# Reading a minibinder interface on a YbjN domain protein

The target is a YbjN domain-containing protein from Aureispira: MPILESHRQLINDAILSLGIKPDICQQKENPNLWKLHRGTAQVIIVVQESTNHLEDKVSTISMMSPILQIPTDFEKTKELYDFILDANHKLITESFSVSNQWLLLNSSYYLDDMRRQEIIQMLDALSFHAQSFIRIIGEEFGINQETK

The starting design is a 94-residue minibinder: SEAIEIAYREYKEKLKEYRETGDEELLDEMVDKLVEIMSAPMPSKYMAYFYAYALLRNLSNELLESLKERVEESEKASEEVKEALKELIEKFIN

The predicted pose of the binder on its target:
Amino acid sequence: MPILESHRQLINDAILSLGIKPDICQQKENPNLWKLHRGTAQVIIVVQESTNHLEDKVSTISMMSPILQIPTDFEKTKELYDFILDANHKLITESFSVSNQWLLLNSSYYLDDMRRQEIIQMLDALSFHAQSFIRIIGEEFGINQETK
Amino acid sequence: SEAIEIAYREYKEKLKEYRETGDEELLDEMVDKLVEIMSAPMPSKYMAYFYAYALLRNLSNELLESLKERVEESEKASEEVKEALKELIEKFIN
């Protein structure tokens, strides 16, 4: 199913219900992409057309929050990866990944069955966990993500 | 989540004091903080495990064994919390 204007409007409605103007978040060069902040967490929202394992065309919503940039030659890399692999086993609706030295927290669902309330819950849960992980991982692994 | 973060910081202060004084009453207070963390209600409960993980991951085997015994004897922890904390502590003893 192609990405329809109704899907984009659903996401805009969810963002608006949180008190944020969607026009500020929605990217001009790509209307299927939103960038917003909640506390210390940045959240990137992407809607995409995909194909499932049965060859059906589906629409997906993905949210991603950068947690921190892993330093080059980080001494505690093994300990960090052990922590995030354990987290992936314990988390229910989110998972960690690493891309280009960035630790990311991700959440993805099929969009066709989602309502505004479920998108709000998805965004709220991701941003809540991301803020907590930014804090605890930064402190415990000695990774400073803020200027002094 | 604010309550979990407060208990997390209080644990760290008590651990530092324990290392300076050897006062074993502080071990009981540290267990109380772990129990507070692991007993957190929703939505904070999802993060409780990871805060406890962070507090336990770099402790000596001797200290971990002492904490495990005190967790088992805790009157404040539910059986579910006791089992979760014992499993987590045992993860780090090896």
């Amino acid at each position: 199913m192609p990405i329809l204007e109704s899907h984009r409007q659903l996401i805009n409605d969810a963002i608006l219900s949180l008190g944020i103007k969607p026009d500020i978040c929605q990217q001009k060069e790509n209307p299927n992409l939103w960038k917003l902040h909640r506390g210390t967490a940045q959240v990137i929202i992407v809607v995409q057309e995909s194909t499932n394992h049965l060859e059906d065309k589906v629409s997906t919503i993905s949210m991603m929050s950068p947690i921190l940039q892993i330093p080059t030659d980080f001494e505690k890399t093994k300990e960090l990866y052990d922590f995030i692999l354990d987290a992936n086993h314990k988390l229910i609706t989110e998972s960690f990944s690493v891309s280009n030295q960035w630790l990311l927290l991700n959440s993805s669902y099929y969009l066709d069955d989602m309502r505004r309330q479920e998108i709000i819950q998805m965004l709220d849960a991701l941003s809540f966990h991301a803020q907590s992980f930014i804090r605890i991982i930064g402190e415990e692994f000695g990774i400073n993500q803020e200027t002094k | 989540s604010e309550a979990i973060e407060i208990a997390y910081r209080e644990y760290k202060e008590k651990l530092k004091e324990y290392r300076e004084t050897g006062d074993e009453e502080l071990l009981d207070e540290m267990v109380d903080k772990l129990v507070e963390i692991m007993s957190a209600p929703m939505p904070s409960k999802y993060m409780a495990y990871f805060y406890a993980y962070a507090l336990l991951r770099n402790l000596s085997n001797e200290l971990l064994e002492s904490l495990k015994e005190r967790v088992e004897e805790s009157e404040k922890a539910s059986e579910e919390v006791k089992e979760a904390l014992k499993e987590l502590i045992e993860k780090f003893i090896n």

The target site consists mainly of two helical stretches, Glu79 to Lys90 and Phe128 to Phe141, along with the loop residues Leu91 and Ile92. It mixes hydrophobic side chains with charged ones. The binder faces it chiefly with helices 1 and 3 and the loop after helix 3.

All structures and binding effects here are model predictions, so experiments might show something different. Each trial is compared with the parent, the best design up to that point. Substitutions are always in the binder, and the residues they contact belong to the target.

## Trial 1: Arg9Glu/Arg57Ala

Q: In helix 1, Arg9 pairs with the target's Glu139 but lies near the like-charged Arg135. The loop's Arg57 forms salt bridges with Glu79 and Glu140 and rests on Phe141. What follows from Arg9Glu/Arg57Ala?

A: The modelled interaction is about unchanged, and the parent stays. Glu9 pairs with Arg135 but sits near Glu139, trading one repulsion for another. Ala57 keeps only the Phe141 contact. New hydrogen bonds, from binder Tyr8 to Glu139 and binder Tyr51 to Ser132, may offset the lost bridges.

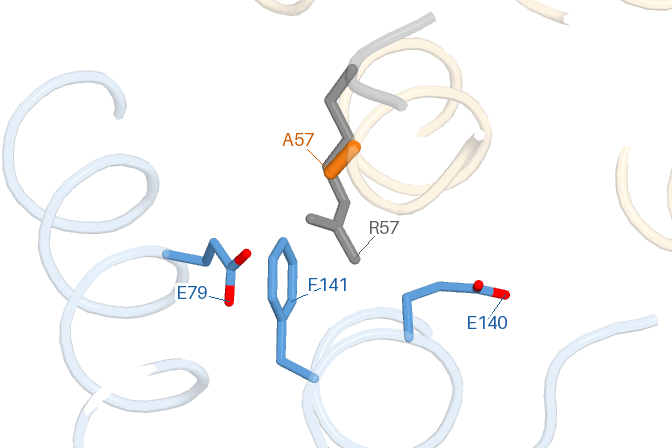
Arg57Ala is shown by target Glu79, Glu140 and Phe141, with the old side chain gray, the new one orange and the target's residues blue. Only one of the repeated predictions is pictured each time, with dashes for its possible hydrogen bonds; some don't hold up in repeat predictions, and the text doesn't count them.

## Trial 2: Tyr8Val/Tyr49Asn/Asn58His

Q: Tyr8 hydrogen-bonds to the target's Glu140. Tyr49, in helix 3, bonds to Asp86 and lies against Lys90, while the loop's Asn58 grazes Glu79. How does Tyr8Val/Tyr49Asn/Asn58His fare?

A: It brings a large predicted loss, with no reliable placement of the binder. The shorter side chains plausibly cannot reach the tyrosines' partners, though no single substitution can be blamed.

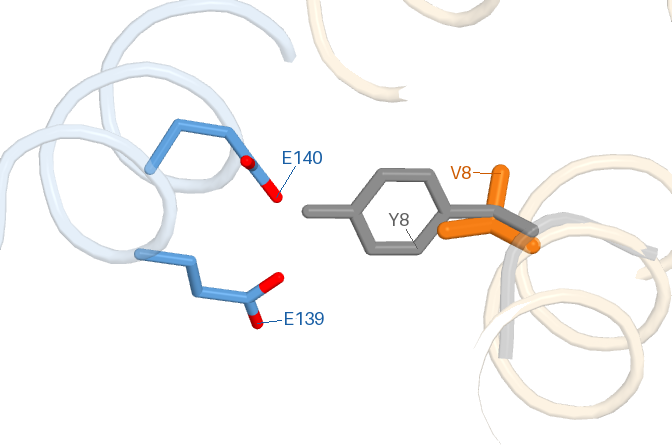
Tyr8Val is shown with target Glu139 and Glu140.

## Trial 3: Tyr46Trp/Arg57Asn

Q: Tyr46, in helix 3, rests on the target's Ile92 and His129, and Arg57 bridges Glu79 and Glu140. What does Tyr46Trp/Arg57Asn do?

A: The variant underperforms in silico, and its docking is uncertain. Since Arg57 was replaced without a net loss in trial 1, the bulky tryptophan is a suspect, but that remains a guess.

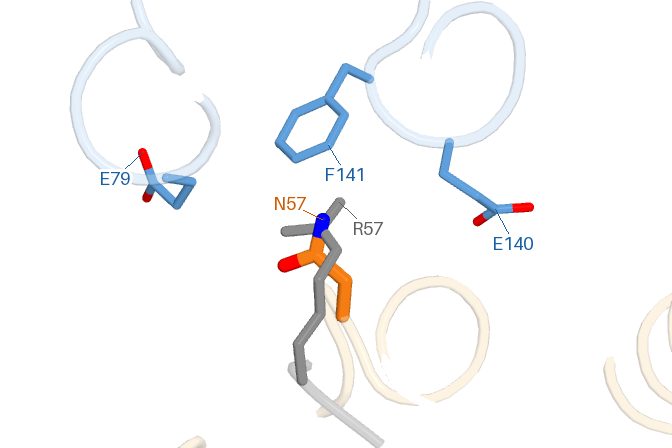
Arg57Asn appears beside target Glu79, Glu140 and Phe141.

## Trial 4: Tyr49Gln/Phe50Leu/Tyr53Phe

Q: In helix 3, Tyr49 meets the target's Asp86 and Lys90, Phe50 nestles among Phe83, Ala87, Lys90, Leu91 and Phe133, and Tyr53 covers Phe83 and Asp86. What comes of Tyr49Gln/Phe50Leu/Tyr53Phe?

A: By the model, this design is much less likely to bind, and no dependable complex emerges. Removing two neighboring rings probably takes away much of the fitted surface.

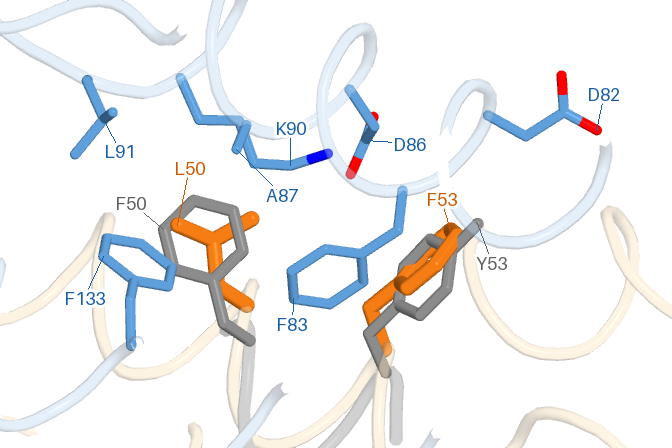
Phe50Leu and Tyr53Phe are drawn with target residues including Phe83, Asp86, Leu91 and Phe133.

## Trial 5: Glu5Ala/Tyr46Glu

Q: Glu5, in helix 1, forms a salt bridge with the target's Arg135, and Tyr46 lies on Ile92 and His129. Where does Glu5Ala/Tyr46Glu lead?

A: It comes out ahead in the prediction and becomes the parent. Ala5 still touches Arg135, while Glu46 hydrogen-bonds to His129. Binder Pro43 settles on Phe128, and binder Tyr51 bonds to Arg135. A carboxylate may suit the polar histidine better than a ring does, although either substitution could account for the gain.

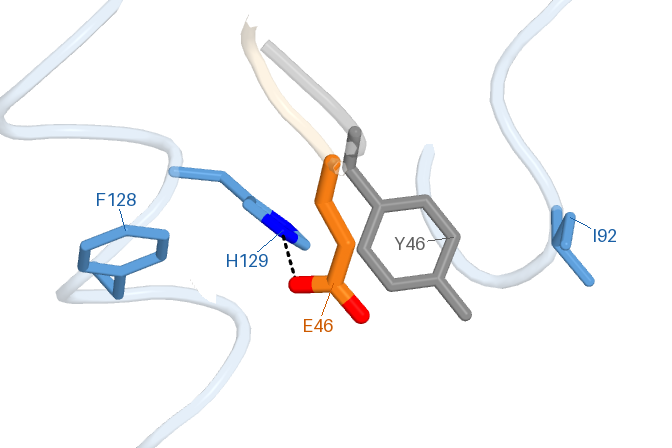
Tyr46Glu is shown with target Ile92, Phe128 and His129.

## Trial 6: Ser44Arg/Phe50Thr

Q: Ser44, early in helix 3, only brushes the target's Phe128, whereas Phe50 sits in the pocket between Phe83 and Phe133. What is the effect of Ser44Arg/Phe50Thr?

A: The modelled interaction gets much weaker. Arg44 remains peripheral, and Thr50 reaches Phe83 and Phe133 but loses Ala87, Lys90 and Leu91. A small polar residue likely leaves this largely hydrophobic pocket underfilled.

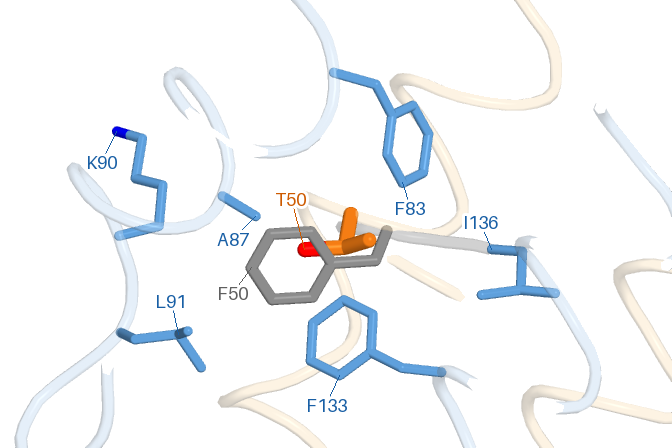
Phe50Thr is drawn among target Phe83, Ala87, Lys90, Leu91, Phe133 and Ile136.

## Trial 7: Ala54Leu/Asn58Lys/Asn61Asp

Q: Ala54, in helix 3, touches the target's Glu140, Asn58 skims Glu79, and Asn61, in helix 4, has no lasting contact. How does Ala54Leu/Asn58Lys/Asn61Asp compare?

A: There is a predicted gain, and all three substitutions carry forward. Leu54 adds contacts with Phe83, Ile136 and Phe141, Lys58 forms a salt bridge with Glu79, and Asp61 stays off the interface. Filling a hydrophobic gap and pairing opposite charges are both plausible contributors.

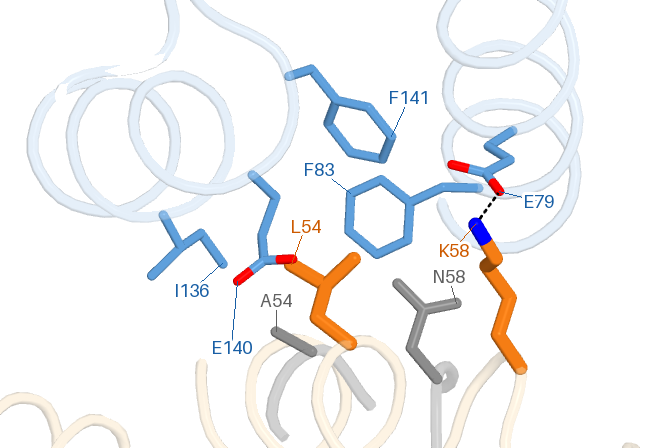
Ala54Leu and Asn58Lys appear with target Glu79, Phe83, Ile136, Glu140 and Phe141.

## Trial 8: Ser44Leu/Tyr49Leu

Q: Ser44 sits at the edge of the target's Phe128, while Tyr49 bonds to Asp86 and leans on Lys90. What happens with Ser44Leu/Tyr49Leu?

A: The design comes out behind in the prediction. Leu44 hardly engages Phe128, and Leu49 keeps Lys90 but loses Asp86. Leucine has neither the reach nor the hydroxyl of tyrosine, which may explain the loss.

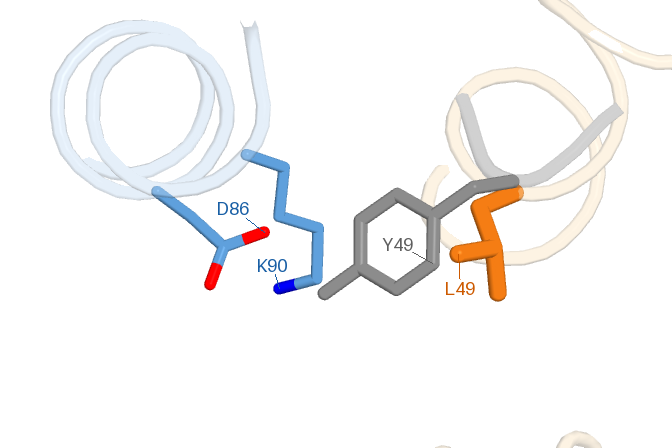
Tyr49Leu is shown beside target Asp86 and Lys90.

## Trial 9: Ser44Asp/Tyr51Glu

Q: Ser44 still just grazes the target's Phe128, and Tyr51, in helix 3, rests on Ile136. What does Ser44Asp/Tyr51Glu bring?

A: It outperforms the parent in silico and takes its place. Glu51 keeps the Ile136 contact and adds a salt bridge to Arg135, while Asp44 remains marginal. The charge pair is the visible explanation, though an acid near the start of a helix can also stabilize it.

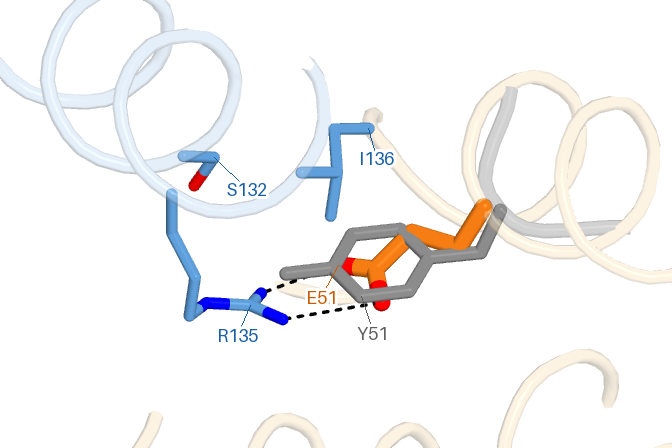
Tyr51Glu is drawn with target Ser132, Arg135 and Ile136.

## Trial 10: Pro43Gly/Leu54Phe

Q: Pro43, at the start of helix 3, lies on the target's Phe128, and Leu54 sits among Phe83, Ile136, Glu140 and Phe141. How does Pro43Gly/Leu54Phe turn out?

A: The predicted loss is large. Gly43 all but leaves Phe128. Phe54 adds Ile137 to its partners, but binder Glu46 loses its bond to His129 and binder Tyr49 no longer lies against Asp86. The bigger ring may displace the helix, or glycine may loosen its start.

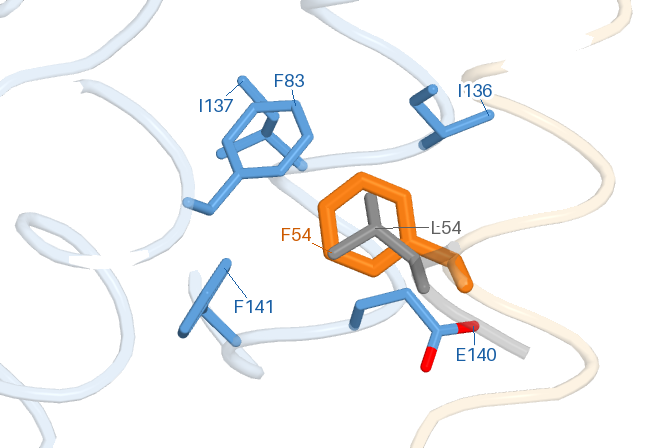
Leu54Phe appears among target Phe83, Ile136, Ile137, Glu140 and Phe141.

## Trial 11: Tyr8Phe/Arg57Ser

Q: Tyr8 rests on the target's Ile136 and bonds to Glu140, while Arg57 pairs with Glu79 and Glu140 and touches Phe141. What results from Tyr8Phe/Arg57Ser?

A: The modelled interaction gets weaker. Phe8 lies against Ile136, Glu139 and Glu140 but cannot make the hydrogen bond, and Ser57 has no stable partner. Losing Arg57 was tolerated in trial 1, so the missing hydroxyl, or the combined loss of polar bonds to Glu140, may be the cost.

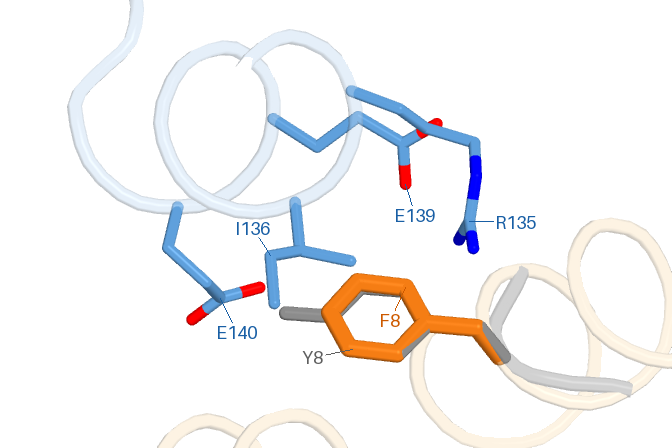
Tyr8Phe is shown with target Arg135, Ile136, Glu139 and Glu140.

## Trial 12: Tyr49Phe/Glu51Arg/Leu54Ile

Q: Tyr49 bonds to the target's Asp86, Glu51 pairs with Arg135, and Leu54 touches Phe83, Ile136, Glu140 and Phe141. How does Tyr49Phe/Glu51Arg/Leu54Ile perform?

A: It underperforms badly in silico. Phe49 loses Asp86, and Ile54 loses Ile136 and Phe141. Arg51 finds Glu139 but puts a positive charge beside Arg135. Each substitution has a plausible cost, and their shares cannot be separated.

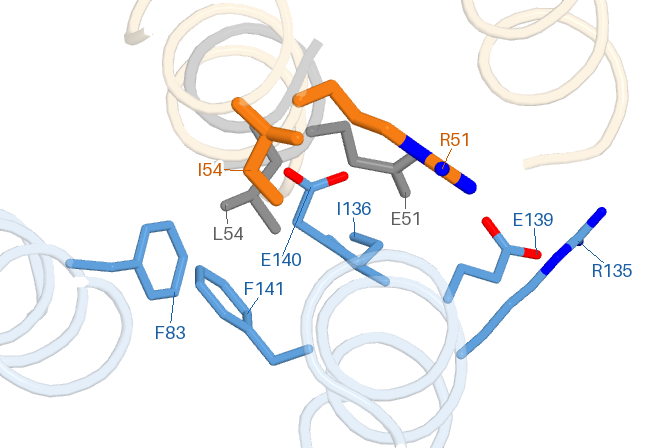
Leu54Ile and Glu51Arg are drawn with target Phe83, Arg135, Ile136, Glu139, Glu140 and Phe141.

## Trial 13: Tyr49Arg/Leu54Tyr

Q: Tyr49 spans the target's Asp86 and Lys90, and Leu54 occupies the patch around Phe83 and Phe141. What is the result of Tyr49Arg/Leu54Tyr?

A: Binding becomes far less likely by the model, which finds no trustworthy arrangement. Arginine could pair with Asp86 but might be repelled by Lys90, and tyrosine may be too large at position 54.

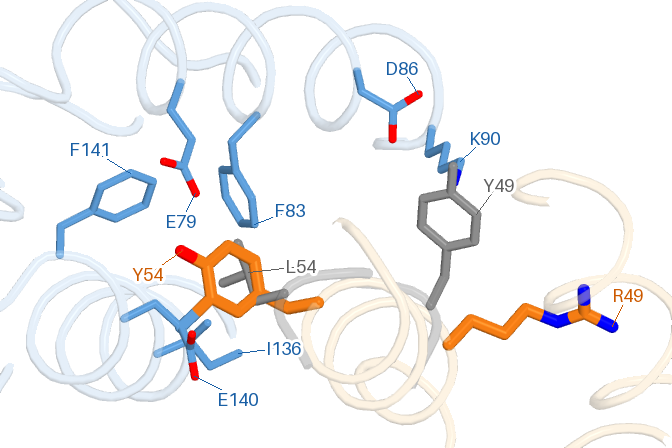
Leu54Tyr and Tyr49Arg appear with target residues including Phe83, Asp86, Lys90 and Phe141.

## Trial 14: Tyr8Met/Glu46Asp

Q: Tyr8 engages the target's Ile136 and Glu140, and Glu46 both rests on His129 and hydrogen-bonds to it. What does Tyr8Met/Glu46Asp change?

A: The design falls far behind in the prediction. Met8 makes only glancing contacts, and binder Arg57 loses its bridge to Glu140. The shorter Asp46 keeps the hydrogen bond but no longer lies against His129. Side-chain shape and reach appear to matter alongside charge.

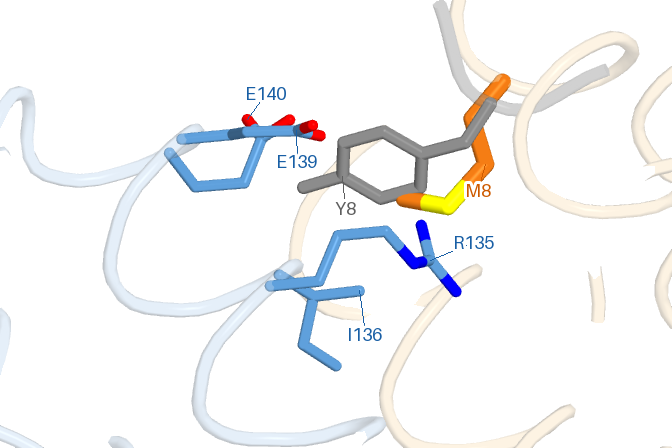
Tyr8Met is shown near target Arg135, Ile136, Glu139 and Glu140.

## Trial 15: Phe50Arg/Tyr53Phe

Q: Phe50 occupies the pocket lined by the target's Phe83, Leu91 and Phe133, with Tyr53 alongside on Phe83 and Asp86. How does Phe50Arg/Tyr53Phe fare?

A: A large predicted loss follows, and the binder's position is unresolved. Burying a charge among hydrophobic residues is probably costly. The effect of removing the Tyr53 hydroxyl cannot be read separately.

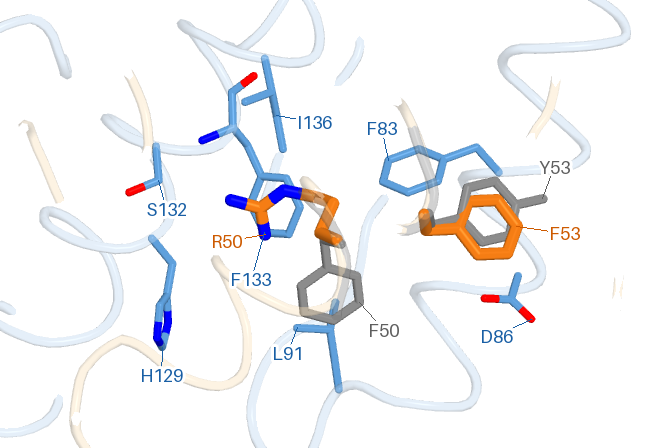
Phe50Arg and Tyr53Phe are shown with the variant laid onto the parent's pose, near target Phe83, Asp86, Leu91 and Phe133.

## Trial 16: Ala5Tyr/Phe50Ser

Q: Ala5 touches the target's Arg135, and Phe50 reaches from Phe83 across to Leu91 and Phe133. What comes of Ala5Tyr/Phe50Ser?

A: The variant is much less likely to bind, by the model, and has no convincing docked structure. Serine would probably leave the pocket largely empty, and tyrosine might also crowd Arg135.

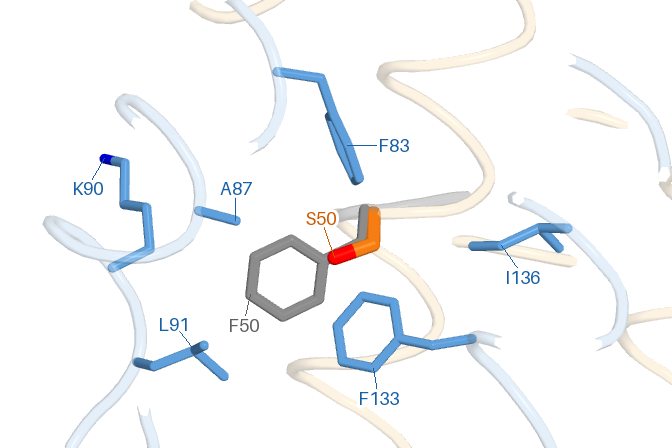
Phe50Ser is shown with the variant laid onto the parent's pose, among target Phe83, Ala87, Lys90, Leu91, Phe133 and Ile136.

## Trial 17: Pro43Ile/Glu51Trp

Q: Pro43 sits on the target's Phe128, while Glu51 pairs with Arg135 and touches Ile136. Where does Pro43Ile/Glu51Trp lead?

A: The modelled interaction weakens sharply. Ile43 scarcely meets Phe128. Trp51 spreads over Arg135, Ile136 and Glu139 without the salt bridge. Binder Ala5 loses Arg135 and binder Tyr8 loses Ile136, suggesting that the large ring pushes helix 1 aside, despite new salt bridges from that helix.

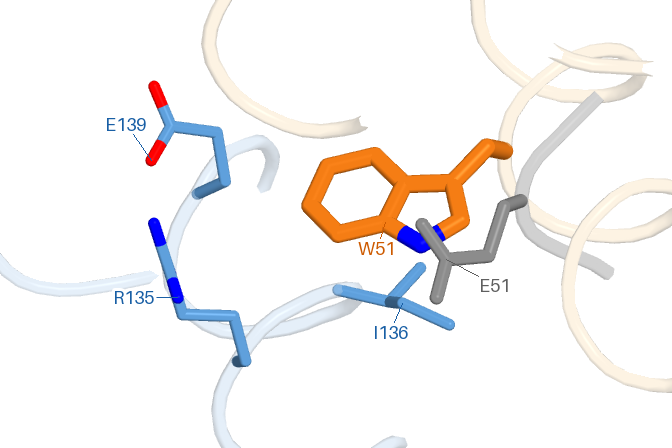
Glu51Trp is drawn with target Arg135, Ile136 and Glu139.

## Trial 18: Tyr8Gln/Glu46Ile/Phe50Leu

Q: Tyr8 bonds to the target's Glu140, Glu46 bonds to His129, and Phe50 sits between Phe83, Leu91 and Phe133. What follows from Tyr8Gln/Glu46Ile/Phe50Leu?

A: It underperforms by a wide margin in silico. Gln8 bonds to Arg135 instead, and Ile46 leaves His129 for Lys90, Leu91 and Ile92. Leu50 keeps Phe83, Ala87 and Phe133 but misses Lys90 and Leu91. The new contacts apparently do not replace the old ones.

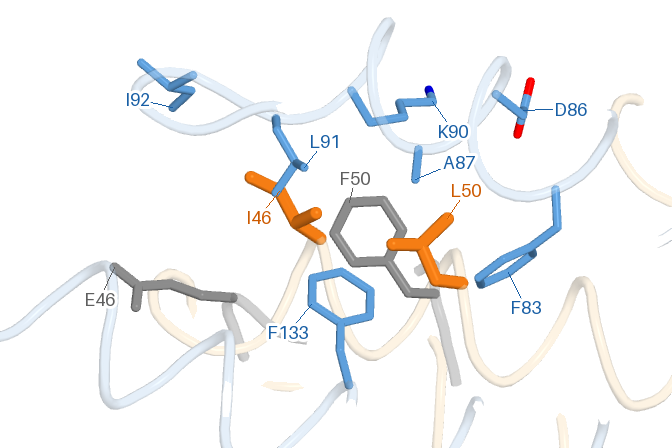
Phe50Leu and Glu46Ile appear with target residues including Phe83, Lys90, Leu91, Ile92 and Phe133.

## The final design

The best design overall comes from trial 9 and carries Glu5Ala/Ser44Asp/Tyr46Glu/Tyr51Glu/Ala54Leu/Asn58Lys/Asn61Asp. It comes out far ahead of the start in the prediction, with a confidently modelled interface.

Its sequence is: SEAIAIAYREYKEKLKEYRETGDEELLDEMVDKLVEIMSAPMPDKEMAYFEAYLLLRKLSDELLESLKERVEESEKASEEVKEALKELIEKFIN

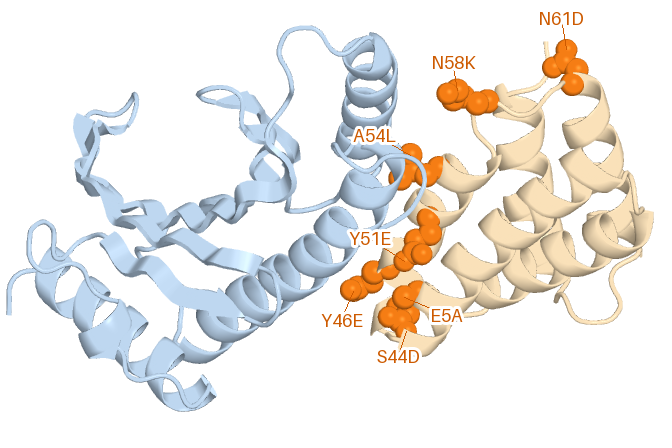
The final complex shows the target in pale blue and the binder in pale orange, with side chains that differ from the start as orange spheres.

## What this target wants from a binder

Every trial combines substitutions, so each preference is an inference. The predictions favor a hydrophobic center on binder helix 3. Phe50 fills the pocket between the target's Phe83, Leu91 and Phe133, and Leu54 fits against Phe83, Ile136 and Phe141. Binder Pro43, Met47 and Tyr53 extend this surface over the target's Phe128, Phe133 and Phe83, respectively.

Around that center, they favor matched polar partners. Binder Tyr49 and Tyr8 offer hydroxyls to the target's Asp86 and Glu140, and binder Glu46 and Glu51 meet His129 and Arg135. The binder's Lys12, Arg57, Lys58 and Lys91 face the target's acids, though Arg57 seems replaceable in some settings.

The predictions disfavor variants with smaller or charged residues at binder position 50, aromatic or beta-branched ones in place of Leu54, arginine or tryptophan at 51, or replacements for Pro43, Tyr8 or Tyr49.